Mutating a minibinder against YhcF

The target is the GntR-family DNA-binding transcriptional regulator YhcF, from the Terrabacteria group, possibly just one domain of it.

Target sequence: MFEDSRPIFQQLAERIVDDILRGRYEEGGQVPSTNELASYLRINPATAGKGLGLLVDRGILVKRRGIGMFVAEGTTERIAAERRDRFVQDFIQPMLAEASTIGLDRAALRRLIDESHTPDEPAPGAEPGEPPAPAAETE

Starting binder: SEEEEEEAGERLYRRRKFLQIMINLLLRLIARASSPEEAERYRRAARRHQDRYDQVRREMRAAAAQ

Predicted structure:
Amino acid sequence: MFEDSRPIFQQLAERIVDDILRGRYEEGGQVPSTNELASYLRINPATAGKGLGLLVDRGILVKRRGIGMFVAEGTTERIAAERRDRFVQDFIQPMLAEASTIGLDRAALRRLIDESHTPDEPAPGAEPGEPPAPAAETE
Amino acid sequence: SEEEEEEAGERLYRRRKFLQIMINLLLRLIARASSPEEAERYRRAARRHQDRYDQVRREMRAAAAQ
């Protein structure tokens, strides 16, 4: 569900981006409407619209007047590349700095990576059977 | 600007995620420590990250209330 500490429209936008990266929405494919998302997520339609609008402003979605919102071409690769760059800067680099501070060298880090499994990543709203897009109206 | 505020909020969220991951890793390293000195080093780091995590949570709540 949504956290109280972050704007709902930002959390919605992140969920849609995650769904694009996981392949739920193909490039050129339609995403759920504002009303469908508001109904499924039980949020104010204006908030859902703000979340989708953020993705339009960022060039991730394209609005087709009278039809709906669609994933822009080239978006999946662009988002993935940006996510990888941010992963390096926001997680890898600070992790390496902290490892140095606590005396965990590169060989030890490599062993930790090799011995670890990739945990299942909970999706936003990690409930079985995420609604297909565009889903039927629920309100 | 609104764009700068939105970017700052997203950065703050990513920082909270990083801190949670580091805390979890440090707890695992404590459990695997080969000496009391090593375990204490990891505990100090975990406490530092917990304090930063709590601070980031407070900042996020304050920004959301605006």

All structures and binding changes here are computed predictions, not measurements.

Carrying Y13→E/R32→K/R41→Q, the binder is predicted to be weaker than the starting design, which remains the reference. In the binder's first helix, Y13 lies against target R6 and R32 pairs with target E115. In the second, R41 hydrogen-bonds to the backbone of target I102. The variant cannot be placed reliably, so we cannot tell which contact it misses.

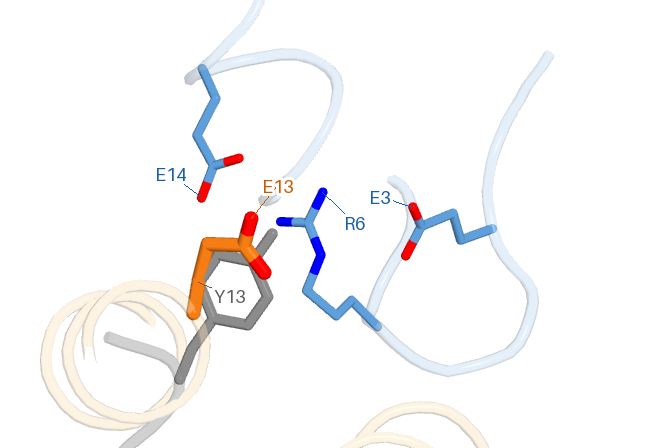
Y13→E near target E3, R6 and E14, with the old side chain gray, the new one orange and target residues blue. These views use one predicted model apiece and draw its polar contacts as dashes; the text goes by what most predictions agree on, which may be fewer bonds.

If we make E6→I/Y42→S/D51→R, predicted binding goes up sharply, and this becomes the reference. In helix 1, E6 only grazes target F9, Q10 and L54, whereas isoleucine settles against them, plausibly because this largely nonpolar patch suits a hydrocarbon better than a charge. In helix 2, S42 gives up most of the tyrosine's contact with target I102, and position 51 has no steady partner either way. The pose also shifts, so isoleucine cannot take sole credit.

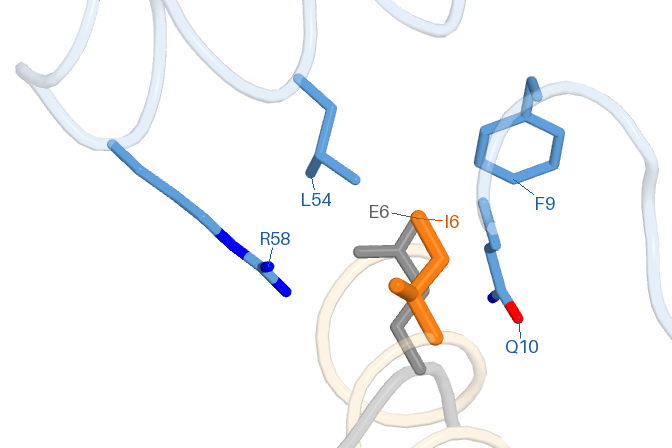
E6→I with target F9, Q10, L54 and R58.

Swap in R14→W/R16→K/R47→Y and the modelled binder ends up far weaker, with no dependable pose. In helix 1, R14 forms a salt bridge with target D90 and lies along target R86 despite their like charges, while R16 reaches E3 and S5 in a target loop. R47, in helix 2, has no steady partner. Tryptophan cannot supply the salt bridge, which may be part of the cost.

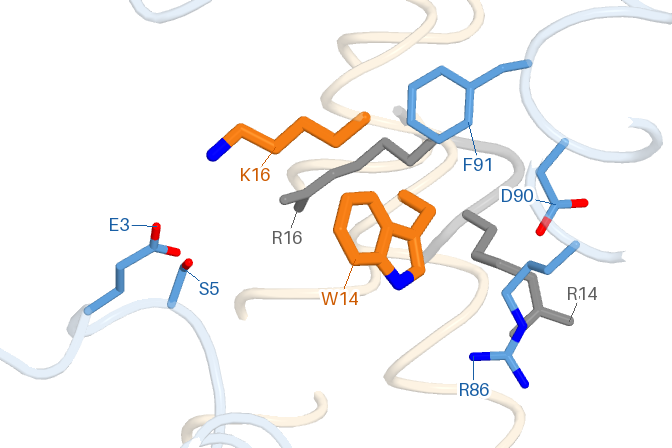
R14→W/R16→K with target E3, S5, R86, D90 and F91.

For E10→D/L27→M/L29→D, all in helix 1, the computed verdict is a badly impaired binder whose position is uncertain. In the reference, E10 pairs with target R58, L29 rests on target L112, and L27 makes no lasting contact. Aspartate may be too short at position 10 and too polar at 29.

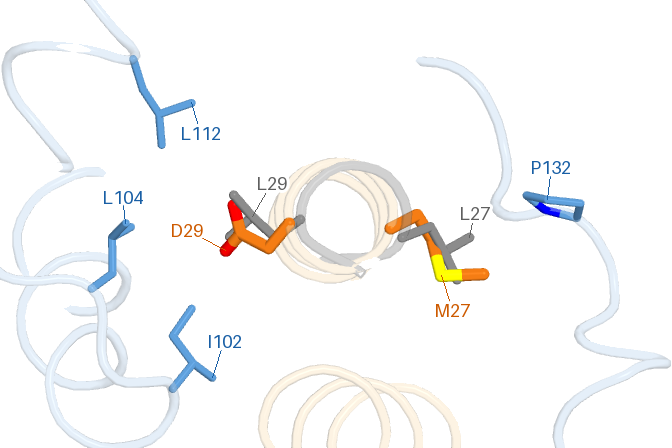
L27→M/L29→D laid onto the earlier design's pose, with target I102, L104, L112 and P132.

The interaction made by G9→Q/P36→E/H49→N is predicted to gain strength, and all three mutations enter the reference. Glutamine gives helix 1 a hydrogen bond to target Q10, where glycine offered nothing. In helix 2, N49 hydrogen-bonds to target E98, which histidine simply leaned on, and position 36 stays out of contact. Binder R48 also gains a hydrogen bond to target T101, while Y13 loses contact with target E14. The new polar pairings are a reasonable explanation.

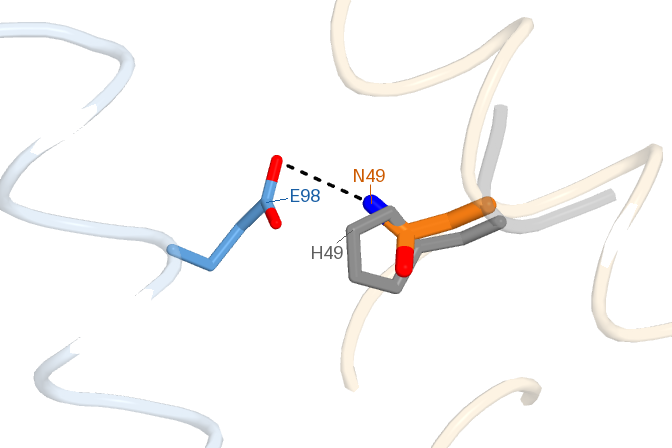
H49→N with target E98.

Engineered into the reference, E10→D/Y13→H/R14→K greatly loosens predicted binding and leaves the pose unresolved. These helix 1 positions face target R58, R6 and D90, respectively. The charges at 10 and 14 are conserved and 13 keeps a ring, but each side chain is shorter, so reach and shape may matter as well as chemical class.

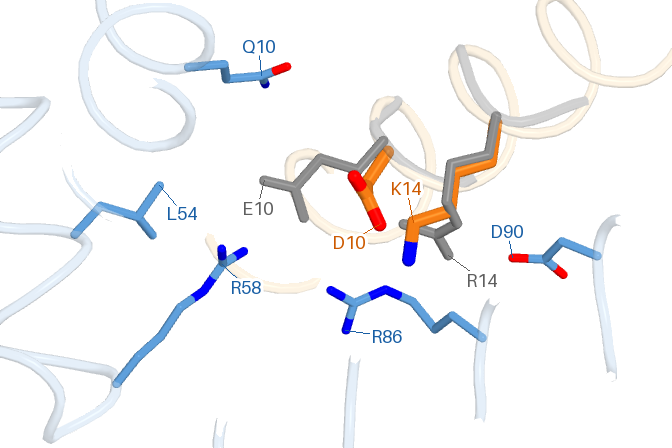
R14→K/E10→D laid onto the earlier design's pose, with target Q10, L54, R58, R86 and D90.

With R16→L/R48→K/R52→L, the binder is expected to bind about as well as the reference, which is retained. L16, in helix 1, abandons the links to target E3 and S5. In helix 2, L52 loses its salt bridge to target E98, while K48 keeps its own but lets go of target T101. The lost contacts appear dispensable, at least in this combination.

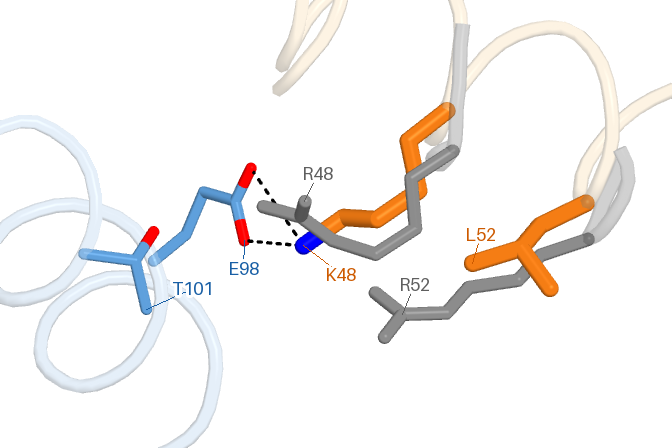
R48→K/R52→L with target E98 and T101.

Make M22→Y/L26→M/M60→Q and predicted binding drops steeply, with no trustworthy placement. In helix 1, M22 fits against target M95 and E98, and L26 against target I102. M60, in helix 2, only brushes target S5 and R6. A rigid tyrosine ring could crowd the helical surface that methionine accommodates, though that is conjecture.

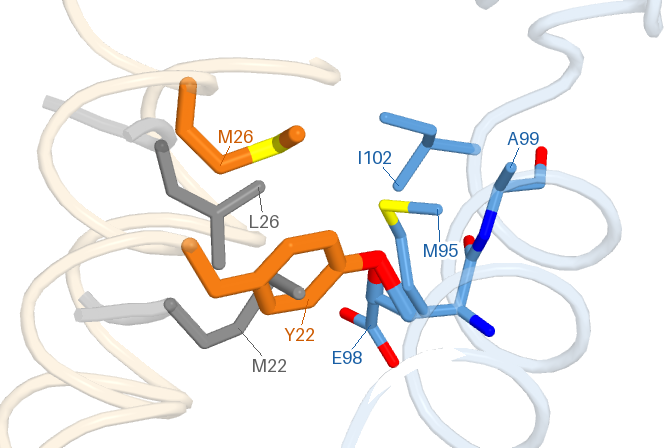
M22→Y/L26→M with target M95, E98, A99 and I102.

Putting in I6→A/F18→Y/N49→F leaves a much weaker binder in the prediction, and its pose is uncertain. In helix 1, alanine trims the side chain covering target F9, Q10 and L54, and tyrosine adds a hydroxyl where F18 meets the nonpolar target residues F91, P94 and M95. In helix 2, F49 cannot hydrogen-bond to target E98. Any of these could be costly.

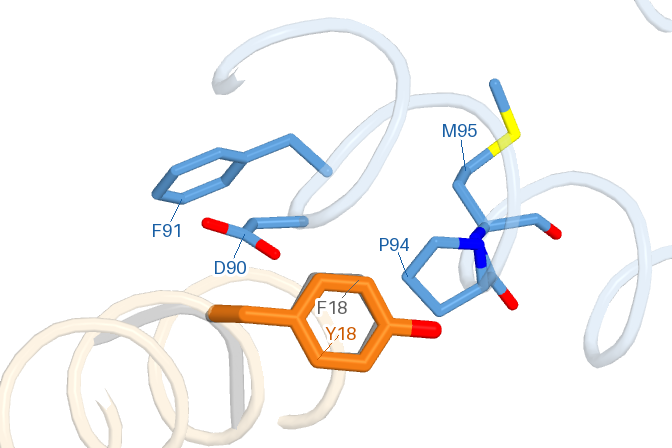
F18→Y laid onto the earlier design's pose, with target D90, F91, P94 and M95.

The I6→L/K17→Q/A45→I variant is modelled as severely impaired and cannot be docked with confidence. In helix 1, leucine moves the branch point of the side chain facing target F9, Q10 and L54, and glutamine shortens the hydrocarbon stretch that K17 lays on target F91. In helix 2, isoleucine adds bulk where A45 just reaches target E98 and I102. Poor fit is plausible, but I cannot localize it.

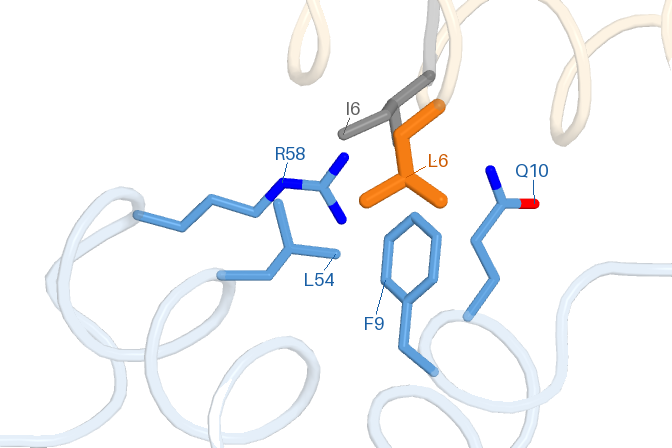
I6→L laid onto the earlier design's pose, with target F9, Q10, L54 and R58.

With R15→H/M22→L/N24→P in helix 1, the computed interaction gains strength, and this variant takes over as the reference. L22 meets target M95 and E98 as methionine did, positions 15 and 24 have no steady target contact before or after, and binder R52 loses its salt bridge to target E98. The contacts do not explain the gain. Proline usually disturbs a helix, so I would not generalize from it.

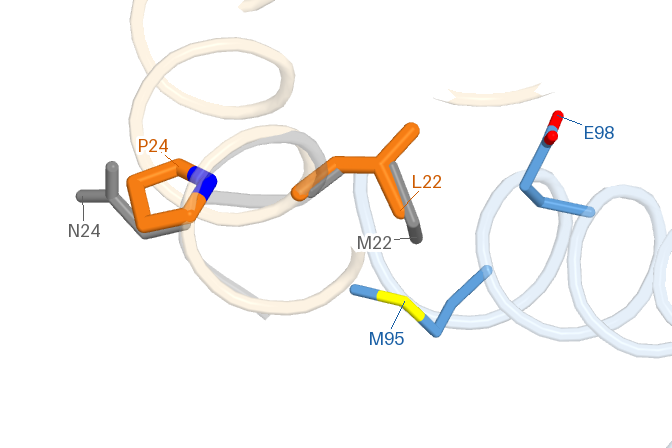
M22→L/N24→P with target M95 and E98.

Introduced into helix 1, Q9→N/I21→V/L26→F is predicted to loosen binding greatly. The shorter N9 loses the hydrogen bond to target Q10, V21 still meets target F91, and F26 presses on target E98 and I102, which leucine now only skims. Binder R52 regains target E98, but binder E3, I6 and L22 lose target R58, L54 and M95, respectively. Closer contact at one spot may have unseated the rest of the helix.

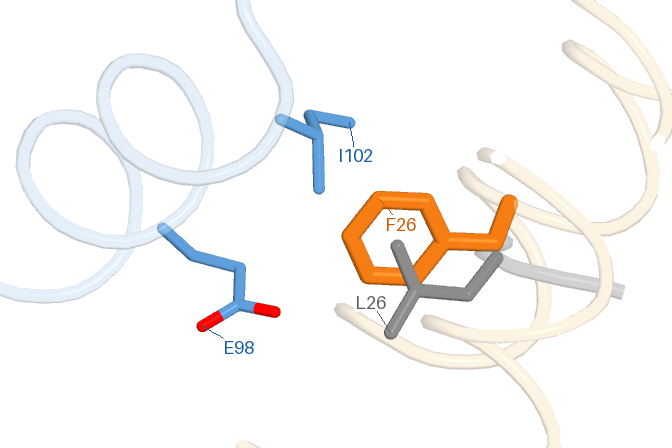
L26→F with target E98 and I102.

Carrying I6→W/R14→K/R16→W in helix 1, the binder is expected to be far weaker. W6 retains target Q10 and L54 but misses F9. K14 keeps the salt bridge to target D90 but no longer lies along R86, and W16 drops target E3 and S5. Binder Q9 and L22 also lose target Q10 and M95. New contacts from binder R28 to target S116 and binder A64 to target S5 apparently do not compensate.

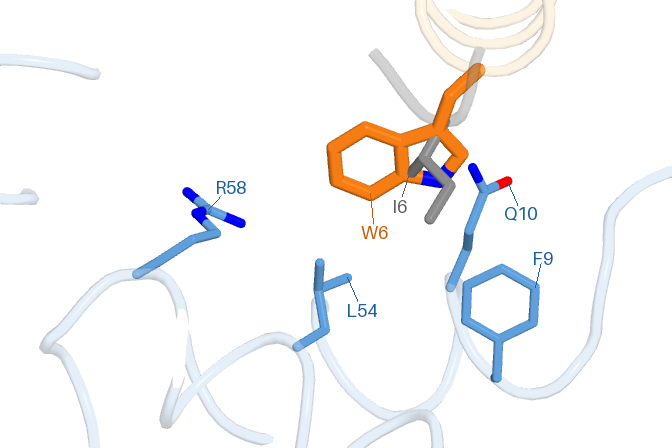
I6→W with target F9, Q10, L54 and R58.

If we make I6→T/L25→W/S42→I, predicted binding goes down. In helix 1, threonine, branched like isoleucine but more polar, keeps target F9, Q10 and L54. W25 reaches target M95 and L104, where leucine hardly met M95, and I42 in helix 2 closes onto target I102. Binder R52 regains target E98, while binder E3 loses target R58. Added nonpolar contact is evidently no guarantee of a better prediction.

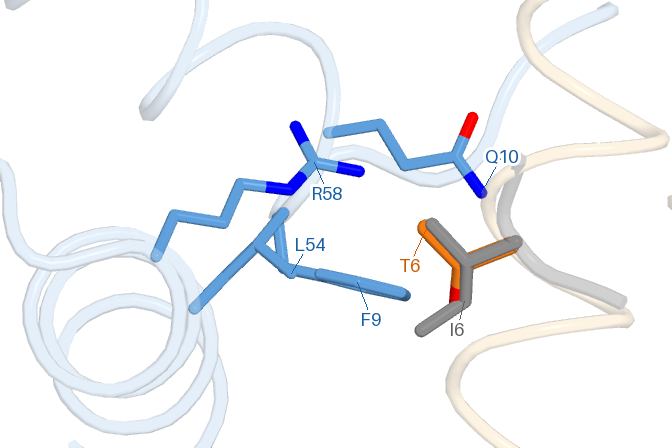
I6→T with target F9, Q10, L54 and R58.

Swap in R14→D/L26→V/R52→K and the modelled binder is much weaker, with no settled pose. L26 in helix 1 and R52 in helix 2 make only glancing contacts around target E98. The charge reversal at 14 is the more obvious suspect. It might seem to suit target R86, but it replaces the salt bridge to target D90 with an acid facing an acid.

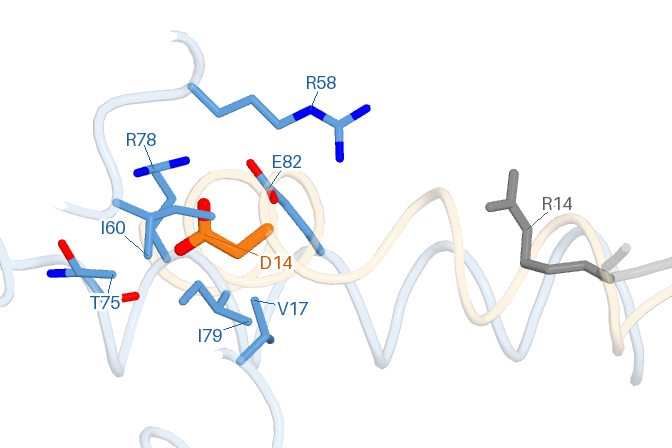
R14→D laid onto the earlier design's pose, with target V17, R58, I60, T75, R78, I79 and E82.

For R14→Y/F18→L/R41→N, the prediction is a heavily impaired binder that cannot be positioned reliably. In helix 1, tyrosine removes the charge paired with target D90, and leucine offers less surface to target F91, P94 and M95. In helix 2, asparagine is probably too short to reproduce arginine's hold on target I102 and its backbone.

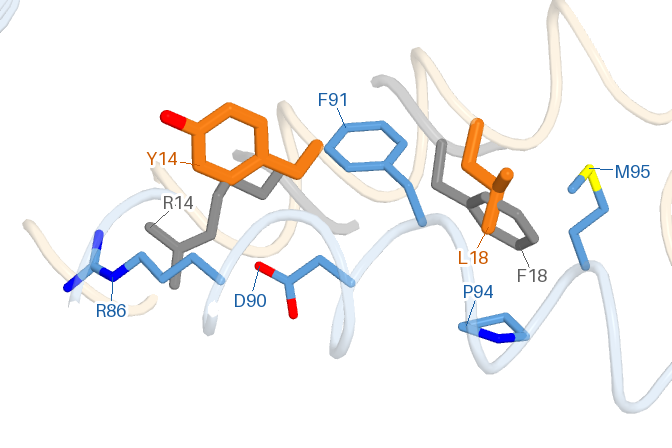
F18→L/R14→Y with target R86, D90, F91, P94 and M95.

The interaction made by I6→E/Q9→R/M60→E is computed to lose strength. In helix 1, E6 trades the nonpolar contacts with target F9 and L54 for a hydrogen bond to target Q10, which R9 no longer holds. In helix 2, E60 leaves target R6 and only grazes S5, which binder A64 now touches. Binder E2, E3 and E10 lose their salt bridges to target K50 and R58, suggesting that this end of helix 1 has loosened.

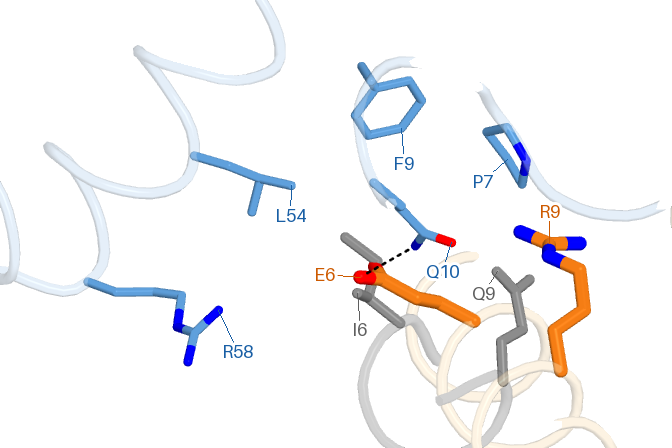
I6→E/Q9→R with target P7, F9, Q10, L54 and R58.

Built into helix 1, E3→D/K17→F/L26→H greatly weakens predicted binding and leaves the pose in doubt. Aspartate shortens the acid paired with target R58, phenylalanine puts a rigid ring where lysine lies along target F91, and histidine brings a polar ring near target E98 and I102. Their effects cannot be separated.

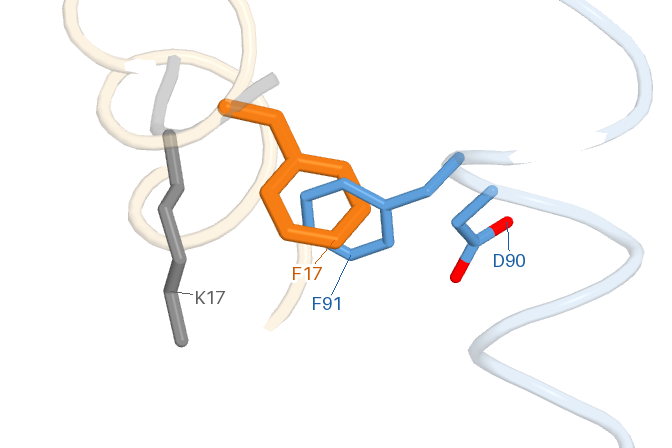
K17→F laid onto the earlier design's pose, with target D90 and F91.

With L25→V/R41→M/M60→S, the binder is predicted to be far weaker. V25, in helix 1, loses leucine's light touch on target M95. In helix 2, M41 still rests on target I102 but cannot hydrogen-bond to its backbone, and S60 leaves target R6, just brushing S5. Binder E3 and I6 also lose target R58 and Q10, so the cost seems spread across the interface.

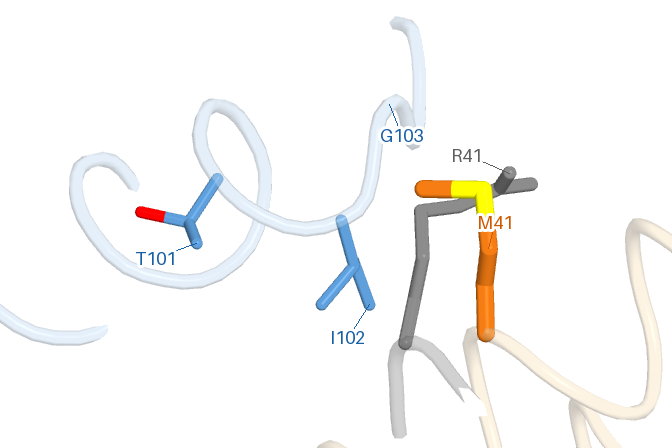
R41→M with target T101, I102 and G103.

The best design is the reference that accumulates E6→I/Y42→S/D51→R, G9→Q/P36→E/H49→N and R15→H/M22→L/N24→P. It is predicted to bind far better than the start, with a confidently modelled interface.

Final binder: SEEEEIEAQERLYRHRKFLQILIPLLLRLIARASSEEEAERSRRAARRNQRRYDQVRREMRAAAAQ

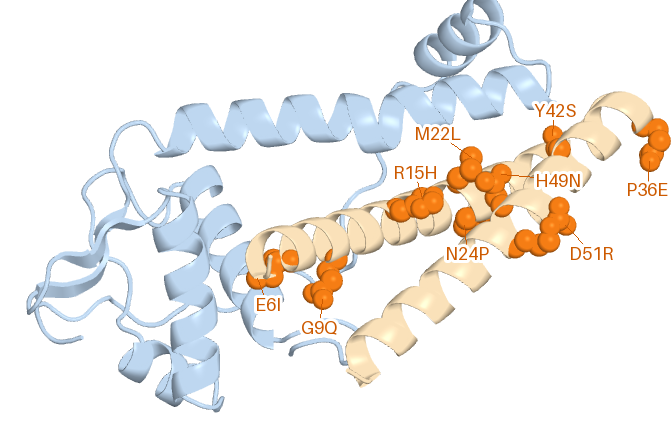
The whole final complex, target pale blue and binder pale orange, with side chains that differ from the start as orange spheres.

Since mutations always came in groups, the preferences at single positions are inferences. The predictions favor a first helix that covers two largely nonpolar target patches, with binder I6 on target F9, Q10 and L54, and binder K17, F18, I21 and L22 along target F91, P94 and M95. Around these, they favor long polar side chains on the binder: glutamates at 2, 3 and 10 for target K50 and R58, glutamine at 9 for target Q10, and arginine at 14 for target D90 and R86.

From the second helix, the favored arrangement has arginine at 41 for the target I102 backbone, and a positive charge at 48 with asparagine at 49 for target E98. Binder M60 joins Y13 against target R6. The salt bridges from binder positions 16 and 52 look optional.

The predictions argue against shortening the acids, reversing the charge at 14, or adding bulk merely to make more contact. Every variant that replaced binder I6, R14, F18, L26 or R41 fared worse, even with conservative substitutions, so this target appears to want matching shape and reach as well as matching chemistry.